The starting design is a 90-residue helical minibinder directed at the bacterial addiction module toxin RelE. It lays its fourth helix across the target's helices, while its third helix reaches a neighbouring strand and loop.

Target sequence: MFVRHFVGGVLRVEILDACLKELRSFPKEVLRDFLDATAKLETGLILSMPLSRSLPSLGAGVHELRLKGKSGIFRVIYFMKKKEAFYMVHAFTKKSQKTPQKNIKLALKRIKRFK

Starting binder: MSEEEKQFEKLMGKHKGTLIRAIKLAAKFGGDEEELKAKIEKFETAGEVFSFLQDKISIAVKEGEEEAKEAAKKLKAEKRENLWDYLTDN

Predicted structure:
């Protein structure tokens, strides 16, 4: 058992409409894990490996959720905007061994709209 | 029917129970249900509605209202139910 510090203020998770549509393609067991992860973020828990990984090459505060189901590996790119909220911006399956540059470009484009 | 009424009907559609309960929770801490409904009719998504309502309750939590802490927990539960219904709806 370990103790986590809660960050002050009220935290919320926002999900872009485009990301909501992408999430609808995920299996139900993965969606349950996704919602559990967002609930943890809303309580102020800091997510770390293996559940969440920092993606500094995409920008400060950018991360990915690392979700697994029976059918494969799933990723959700998210970022935190200055104590305001966590934004879920792009959900995709990692069925190929490489992440297509298309997914990286799409996530960056969506993140840019908040800046 | 006005465009605002059509958009509010769209938001309230299949998942209206969670939205109605969320509005009632927030109304306890500022404004009334009718005022909140009027403000949220301009939003395009349920997510925007929940964000607005969460922000409204969060002010009461910061001001130390004990009932607001429980309402904030209930609002998160309504948001989760709404998301689950939308994500798993065929």
């Amino acid at each position: 058992m370990f103790v986590r510090h809660f960050v002050g203020g009220v935290l919320r998770v926002e999900i872009l409409d485009a990301c909501l549509k992408e999430l609808r393609s995920f299996p139900k067991e993965v969606l349950r894990d996704f919602l559990d992860a967002t609930a943890k973020l809303e309580t102020g828990l800091i997510l770390s490996m293996p559940l969440s990984r920092s993606l500094p090459s995409l920008g400060a505060g950018v991360h990915e959720l690392r979700l697994k189901g029976k059918s494969g590996i799933f990723r959700v790119i998210y970022f935190m905007k200055k104590k305001e909220a966590f934004y879920m911006v792009h959900a995709f399956t990692k069925k190929s061994q490489k992440t297509p540059q298309k997914n990286i470009k799409l996530a960056l484009k969506r993140i840019k709209r908040f800046k | 029917m006005s465009e605002e009424e059509k958009q509010f009907e769209k938001l309230m559609g299949k998942h209206k129970g969670t939205l109605i309960r969320a509005i009632k929770l927030a109304a306890k801490f500022g404004g009334d249900e009718e005022e909140l409904k009027a403000k949220i009719e301009k939003f395009e998504t349920a997510g925007e509605v929940f964000s607005f309502l969460q922000d409204k309750i969060s002010i009461a939590v910061k001001e130390g209202e004990e009932e607001a802490k429980e309402a904030a927990k209930k609002l998160k539960a309504e948001k989760r139910e709404n998301l689950w219904d939308y994500l798993t709806d065929n």

The binder's Leu83, Trp84 and Leu87 sit on a nonpolar patch that includes target Ile15, Leu23, Leu31 and Leu35. Around it, binder Asp55, Lys79 and Arg80 form salt bridges with target Arg12, Glu42 and Asp36, respectively. All structures and effects described here come from computer prediction of the interface, and none has been measured. Each mutant is made from the best design so far and compared with it.

What happens on changing aspartate 55 to arginine and tryptophan 84 to glycine? The aspartate pairs with target Arg12, and the tryptophan lies against target Lys28, Leu31, Arg32 and Leu35.

Result: The mutant ranks far worse. Arg55 puts a positive charge beside target Arg12, and Gly84 only grazes target Leu35. Charge repulsion and lost packing probably both contribute.

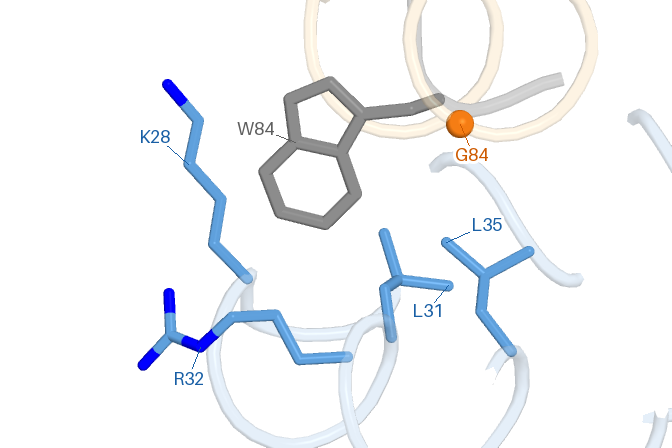
Tryptophan 84 to glycine, with the old side chain in gray, the new residue in orange, and target Lys28, Leu31, Arg32 and Leu35 in blue. These views use one predicted model apiece and draw its polar contacts as dashes; the discussion ignores those that don't recur across predictions.

What about aspartate 55 to asparagine with threonine 88 to alanine? These residues meet target Arg12 and Lys28, respectively.

Result: The pair is predicted to be harmful. Neutral Asn55 cannot form the salt bridge, and Ala88 hardly reaches target Lys28. Either loss could account for the decline.

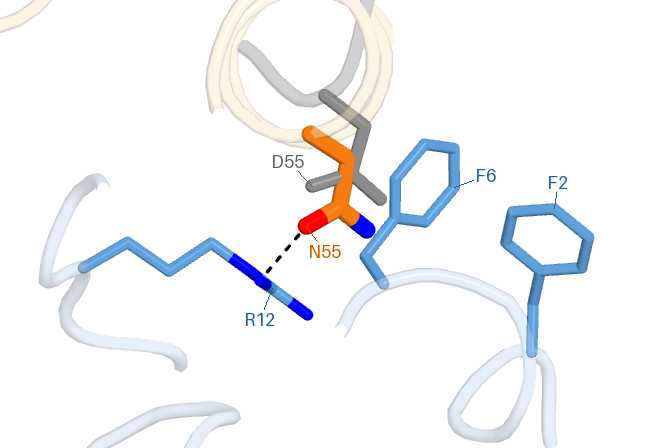
Aspartate 55 to asparagine, beside target Phe2, Phe6 and Arg12.

How does the design respond to tryptophan 84 to methionine and tyrosine 86 to glutamate? The tryptophan covers target Leu31 and Leu35, while the tyrosine rests on target Leu20 and Arg24.

Result: Predicted affinity is far lower. The binder cannot be placed reliably, so no new contacts can be read. Removing both aromatic rings may take away too much packing surface.

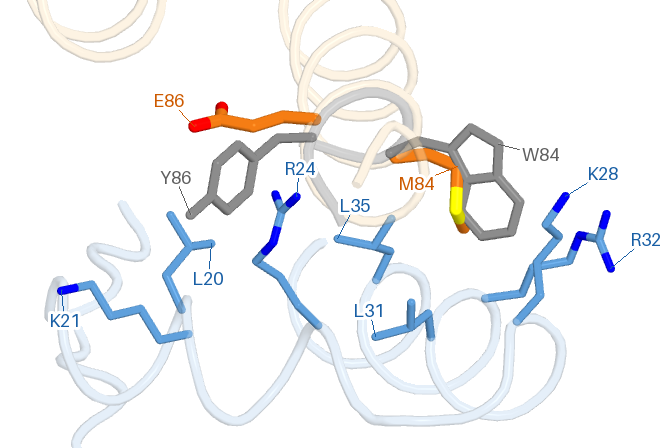
Tryptophan 84 to methionine and tyrosine 86 to glutamate, with target Leu20, Arg24, Leu31 and Leu35.

What follows from lysine 76 to glutamate and arginine 80 to histidine? The lysine hydrogen-bonds to the backbone of target Glu42. The arginine bonds to the backbone of target Leu35 and pairs with target Asp36.

Result: This mutant is predicted to bind worse. Glu76 sits near the like charge of target Glu42, and His80 trades the arginine's contacts for target Ala39 and Glu42. Losing positive charge probably suits this acidic region poorly.

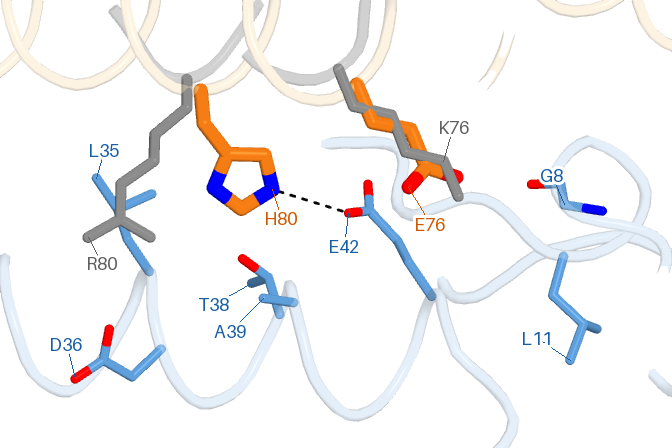
Lysine 76 to glutamate and arginine 80 to histidine, near target Leu35, Asp36, Ala39 and Glu42.

What is the effect of leucine 83 to lysine with leucine 87 to glutamine? The first leucine touches target Ile15 and Leu35, the second target Leu23 and Leu31.

Result: The design ranks far worse, and its position on the target becomes uncertain. A likely reason is the cost of burying charged and polar groups against side chains that offer no hydrogen bonds.

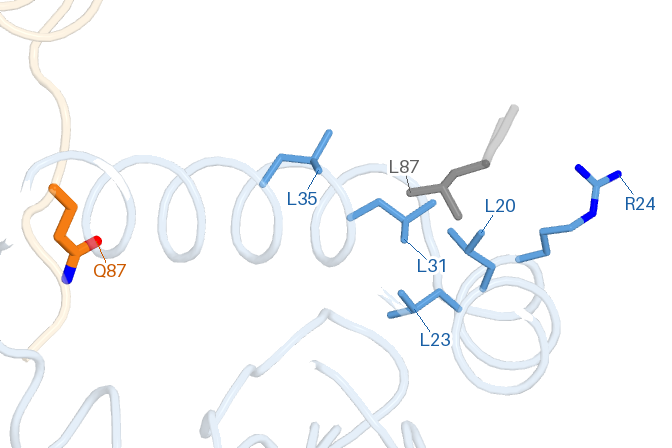
Leucine 87 to glutamine, overlaid on the earlier design's pose, with target Leu20, Leu23, Leu31 and Leu35.

How does tryptophan 84 to tyrosine fare? The tryptophan's double ring spans target Lys28, Leu31, Arg32 and Leu35.

Result: The mutation is expected to hurt. Tyr84 keeps target Leu35 and hydrogen-bonds to target Arg32, but gives up the other contacts. The new bond apparently does not replace the broader ring's coverage.

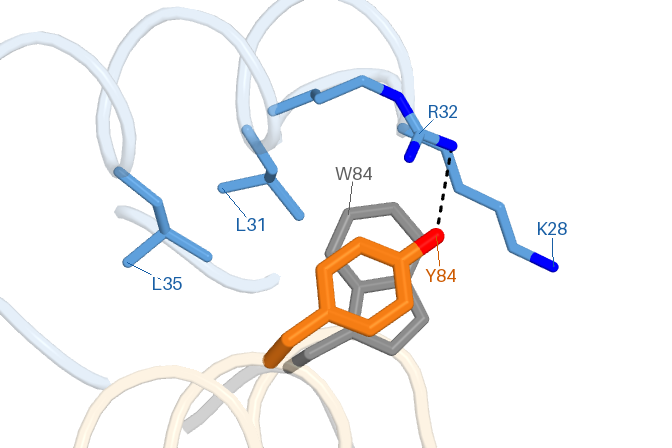
Tryptophan 84 to tyrosine, among target Lys28, Leu31, Arg32 and Leu35.

What does serine 58 to tyrosine do? The serine, on the third helix, sits against Val10 in a target loop.

Result: Predicted affinity is lower. Tyr58 meets target Val7 instead, and binder Lys76 and Lys79 lose their polar links to target Glu42. The large ring may disturb the fit nearby.

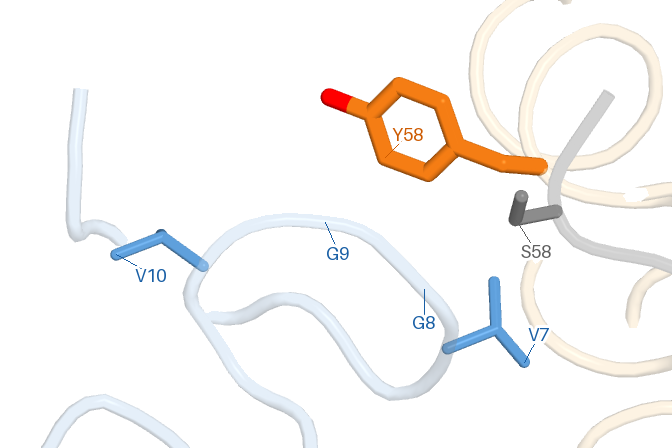
Serine 58 to tyrosine, beside target Val7, Gly8, Gly9 and Val10.

What comes of glutamine 7 to alanine and lysine 76 to leucine? The glutamine, on the first helix, has no lasting target contact, while the lysine touches target Glu42 and bonds to its backbone.

Result: The pair is predicted to be helpful, and both mutations are carried forward. Leu76 lies against target Glu42 without the hydrogen bond, binder Asp55 gains packing with target Arg12, and Ala7 stays out of the interface. The contacts give no clear explanation, though both new residues generally suit helices.

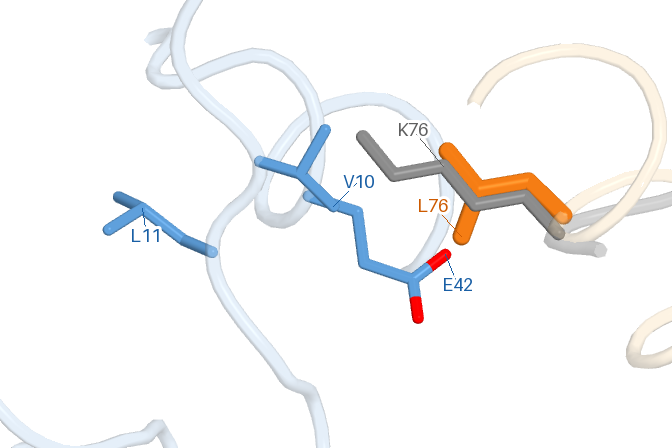
Lysine 76 to leucine, with target Val10, Leu11 and Glu42.

What if the mutations are serine 51 to leucine and glutamine 54 to leucine? Both residues touch Arg12 on the target's strand, and the serine hydrogen-bonds to target Glu14.

Result: The mutant ranks worse. Leu51 keeps the serine's neighbours but loses its bond, and Leu54 moves to target Val10. This charged stretch of strand may prefer polar partners.

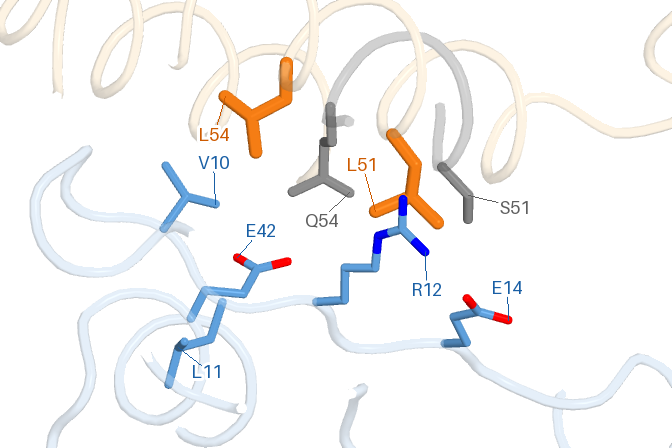
Serine 51 to leucine and glutamine 54 to leucine, facing target Val10, Arg12 and Glu14.

And glutamine 54 to methionine alone? The glutamine again starts against target Arg12.

Result: Binding is predicted to be worse. Like the leucine, Met54 turns toward target Val10, and binder Arg80 loses its packing against target Leu35. This suggests that a nonpolar side chain fits position 54 poorly.

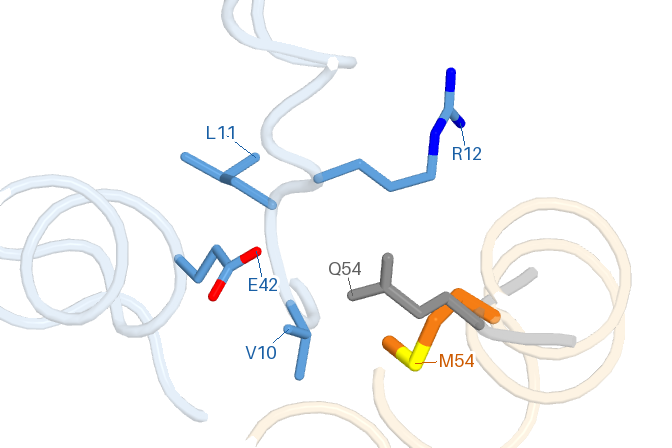
Glutamine 54 to methionine, near target Val10, Leu11, Arg12 and Glu42.

How does lysine 79 to tyrosine compare? This fourth-helix lysine bonds to the backbone of target Val13 and forms a salt bridge with target Glu42.

Result: The mutant ranks far better and becomes the best design so far. Tyr79 only brushes those residues, but binder Thr45 and Gly47 now engage target Asp17, and binder Phe50 meets target Leu20. The gain may come from how the third helix settles, more than from the tyrosine's own contacts.

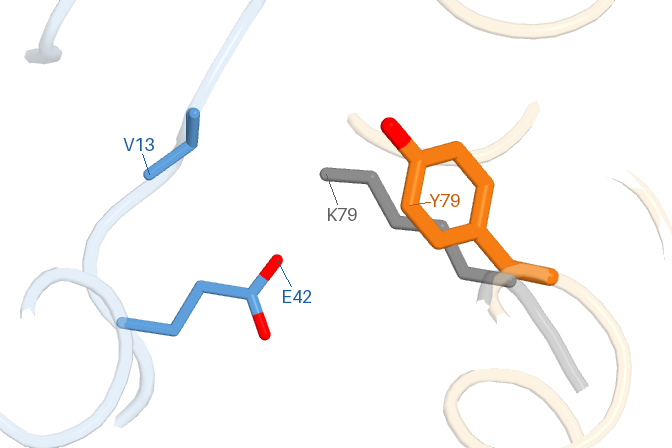
Lysine 79 to tyrosine, with target Val13 and Glu42.

What happens with leucine 87 to phenylalanine and asparagine 90 to aspartate? The leucine contacts target Leu23 and Leu31, and the terminal asparagine just reaches target Lys28.

Result: Together they are expected to hurt. Phe87 adds target Leu20, Phe34 and Leu35 to its contacts, but Asp90 finds no steady partner, and binder Asp89 loses a salt bridge to target Arg24. Crowding by the ring or the added charge could be responsible.

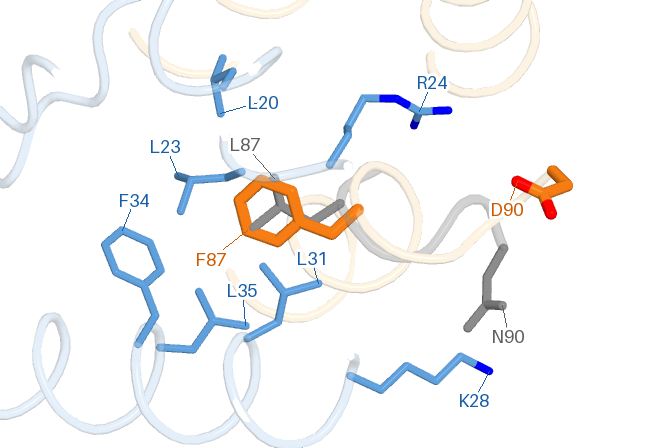
Leucine 87 to phenylalanine and asparagine 90 to aspartate, with target Leu23, Arg24, Lys28, Leu31 and Phe34.

What about alanine 46 to leucine with tyrosine 86 to phenylalanine? The alanine, early in the third helix, skims target Asp17 and Leu20. The tyrosine lies on target Arg24 and bonds to it through its own backbone.

Result: Predicted affinity is much lower. Phe86 preserves the tyrosine's contacts, and Leu46 only grazes target Leu20. The contacts do not explain so large a drop.

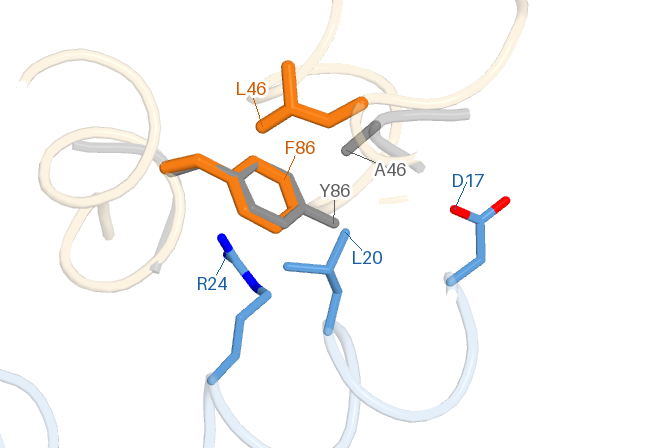
Alanine 46 to leucine and tyrosine 86 to phenylalanine, beside target Asp17, Leu20 and Arg24.

Where do glutamine 54 to methionine and tyrosine 79 to arginine lead? The glutamine now touches target Arg12 and hydrogen-bonds to target Val13 and Glu42, both of which the tyrosine lightly contacts.

Result: The mutant is predicted to bind far worse. Met54 loses those bonds, while Arg79 bonds to target Val13 and pairs with target Glu14. The binder shifts and loses contacts with target Asp17 and Lys21, which probably outweighs the new salt bridge.

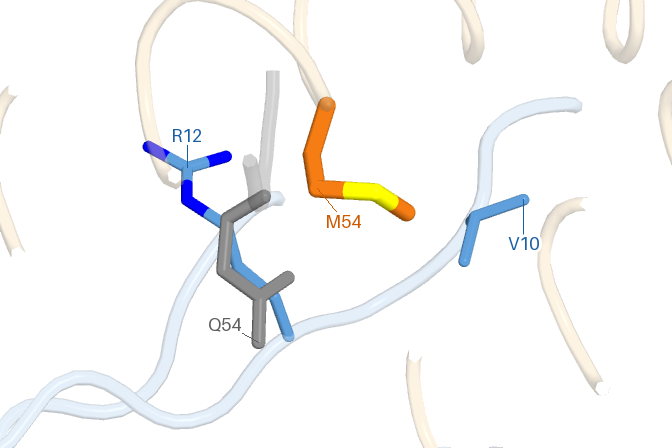
Glutamine 54 to methionine, with the earlier binder overlaid on the new pose, near target Val10 and Arg12.

What is the effect of serine 58 to leucine and valine 61 to alanine? The serine now has only glancing contact with target Val10 and Arg12, and the valine rests on target Gly9 and Val10.

Result: The design ranks better, and both mutations are kept. Leu58 lies along target Arg12, Ala61 leaves the interface, and binder Arg80 gains hydrogen bonds to target Leu35 and Thr38. Leucine may suit the nonpolar stem of the target's arginine, but neither mutation is tested alone.

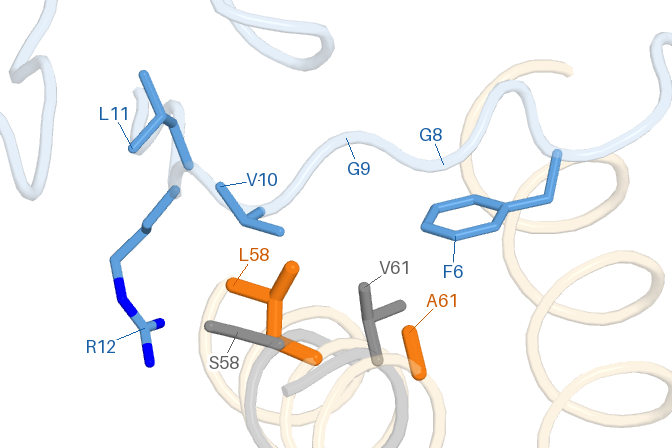
Serine 58 to leucine and valine 61 to alanine, facing target Gly9, Val10 and Arg12.

How does alanine 46 to lysine fare alongside tyrosine 86 to phenylalanine? The alanine still borders target Asp17 and Leu20, and the tyrosine holds target Arg24.

Result: The pair is predicted to be very harmful, and no dependable binding arrangement emerges. Both mutants with Phe86 also enlarge residue 46, so the cause could be the missing hydroxyl, the extra bulk or both.

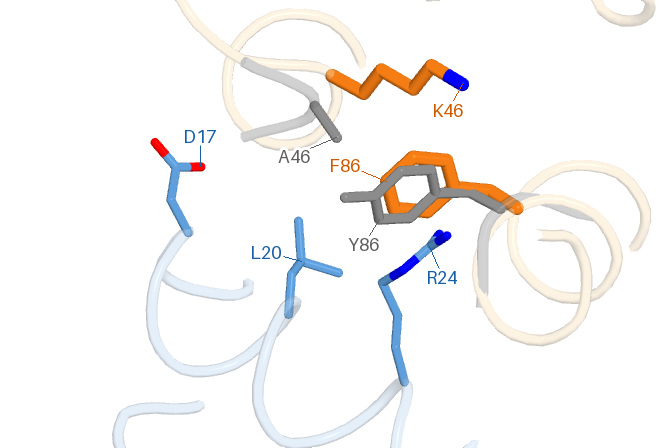
Alanine 46 to lysine and tyrosine 86 to phenylalanine, with target Asp17, Leu20 and Arg24.

What follows from lysine 73 to methionine and tyrosine 79 to arginine? The lysine, on the fourth helix, has no regular target partner, and the tyrosine sits loosely by target Val13 and Glu42.

Result: This mutant ranks far worse. Met73 reaches target Val10 and Arg79 pairs with target Glu14, but contacts with target Asp17 and Lys21 disappear again. The repetition suggests that arginine at 79 draws the binder into a poorer fit.

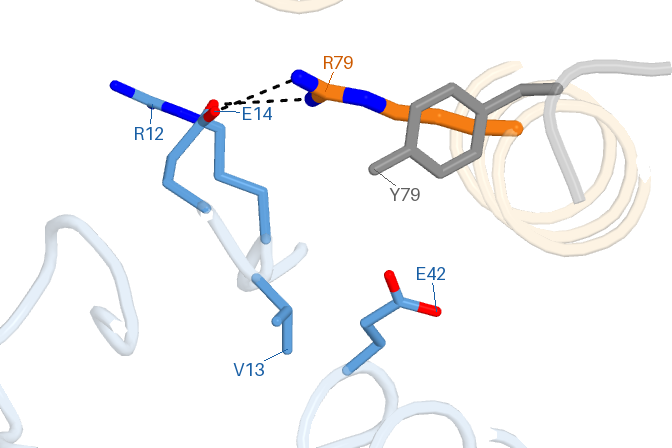
Tyrosine 79 to arginine, near target Arg12, Val13, Glu14 and Glu42.

What does tyrosine 86 to arginine do? The tyrosine's ring lies against target Arg24, to which its backbone also bonds.

Result: Binding is predicted to be far weaker. Arg86 keeps the backbone bond and touches target Leu20, but the binder moves, shedding contacts with target Asp17 and Lys21. A positive charge so near target Arg24 may be a poor substitute for the ring.

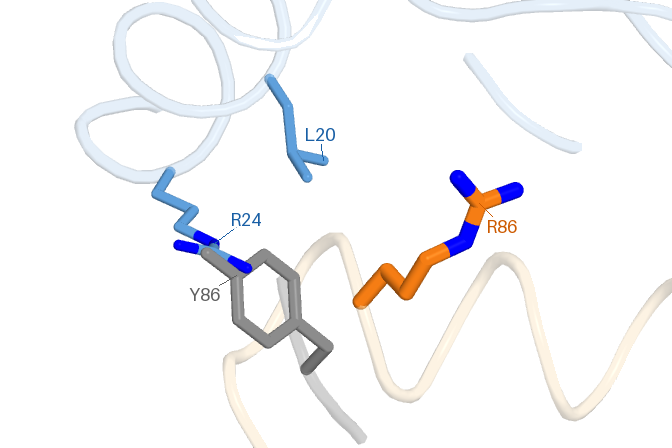
Tyrosine 86 to arginine, beside target Leu20 and Arg24.

How does glutamine 54 to asparagine compare? The glutamine hydrogen-bonds to the backbone of target Val13.

Result: The mutation is predicted to be harmless, ranking about the same, and glutamine stays. Asn54 makes the same bond, and binder Ser51 regains one to target Glu14. The amide seems to matter more than the side chain's length.

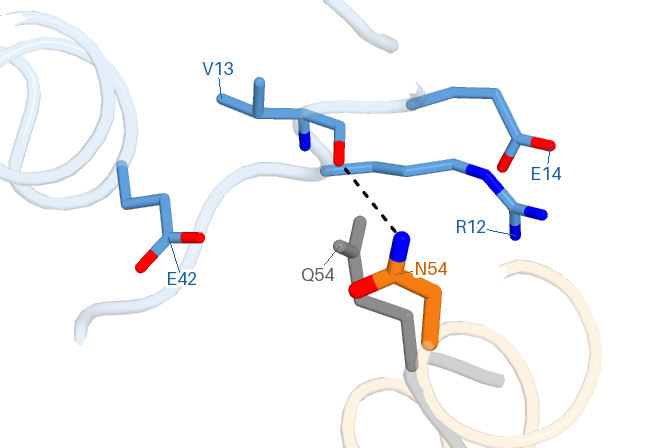
Glutamine 54 to asparagine, with target Arg12, Val13, Glu14 and Glu42.

The best design overall carries glutamine 7 to alanine, serine 58 to leucine, valine 61 to alanine, lysine 76 to leucine and lysine 79 to tyrosine. It ranks far better than the start, and its interface is predicted with confidence.

Final binder: MSEEEKAFEKLMGKHKGTLIRAIKLAAKFGGDEEELKAKIEKFETAGEVFSFLQDKILIAAKEGEEEAKEAAKKLLAEYRENLWDYLTDN

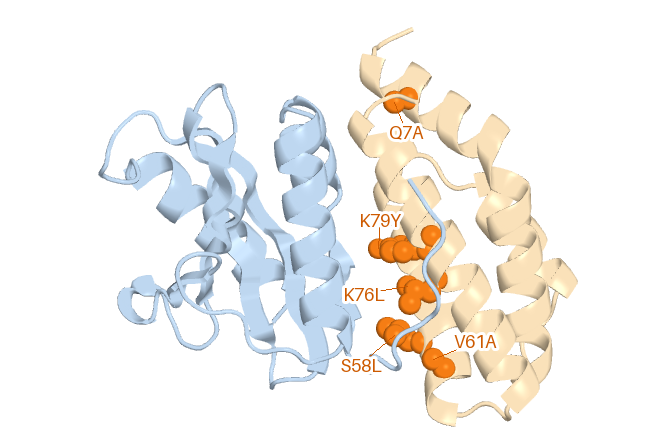
The whole final complex, with the target in pale blue, the binder in pale orange and side chains that differ from the start as orange spheres.

Against RelE, the predictions favor a nonpolar face on the binder's fourth helix: leucines at 83 and 87 and a broad tryptophan at 84 over the target's leucine patch, with Tyr86 against target Arg24. At binder position 79 they strongly prefer tyrosine to lysine or arginine, apparently because it lets the third helix reach target Asp17 and Leu20.

Around that core, they favor an amide at 54 for the backbone of target Val13, aspartate at 55 for target Arg12, and arginine at 80 for the target's acidic helix. Leucines at 58 and 76 are also favored, although each arrived with a second mutation.

The predictions argue against shrinking residue 84, putting charge into the core, making 54 nonpolar, placing tyrosine at 58, or setting like charges beside target Arg12 and Glu42. Binder Ala46 and Tyr86 are best kept together. An added contact or salt bridge is no guarantee of higher predicted affinity, so each should be weighed against what the rest of the interface loses.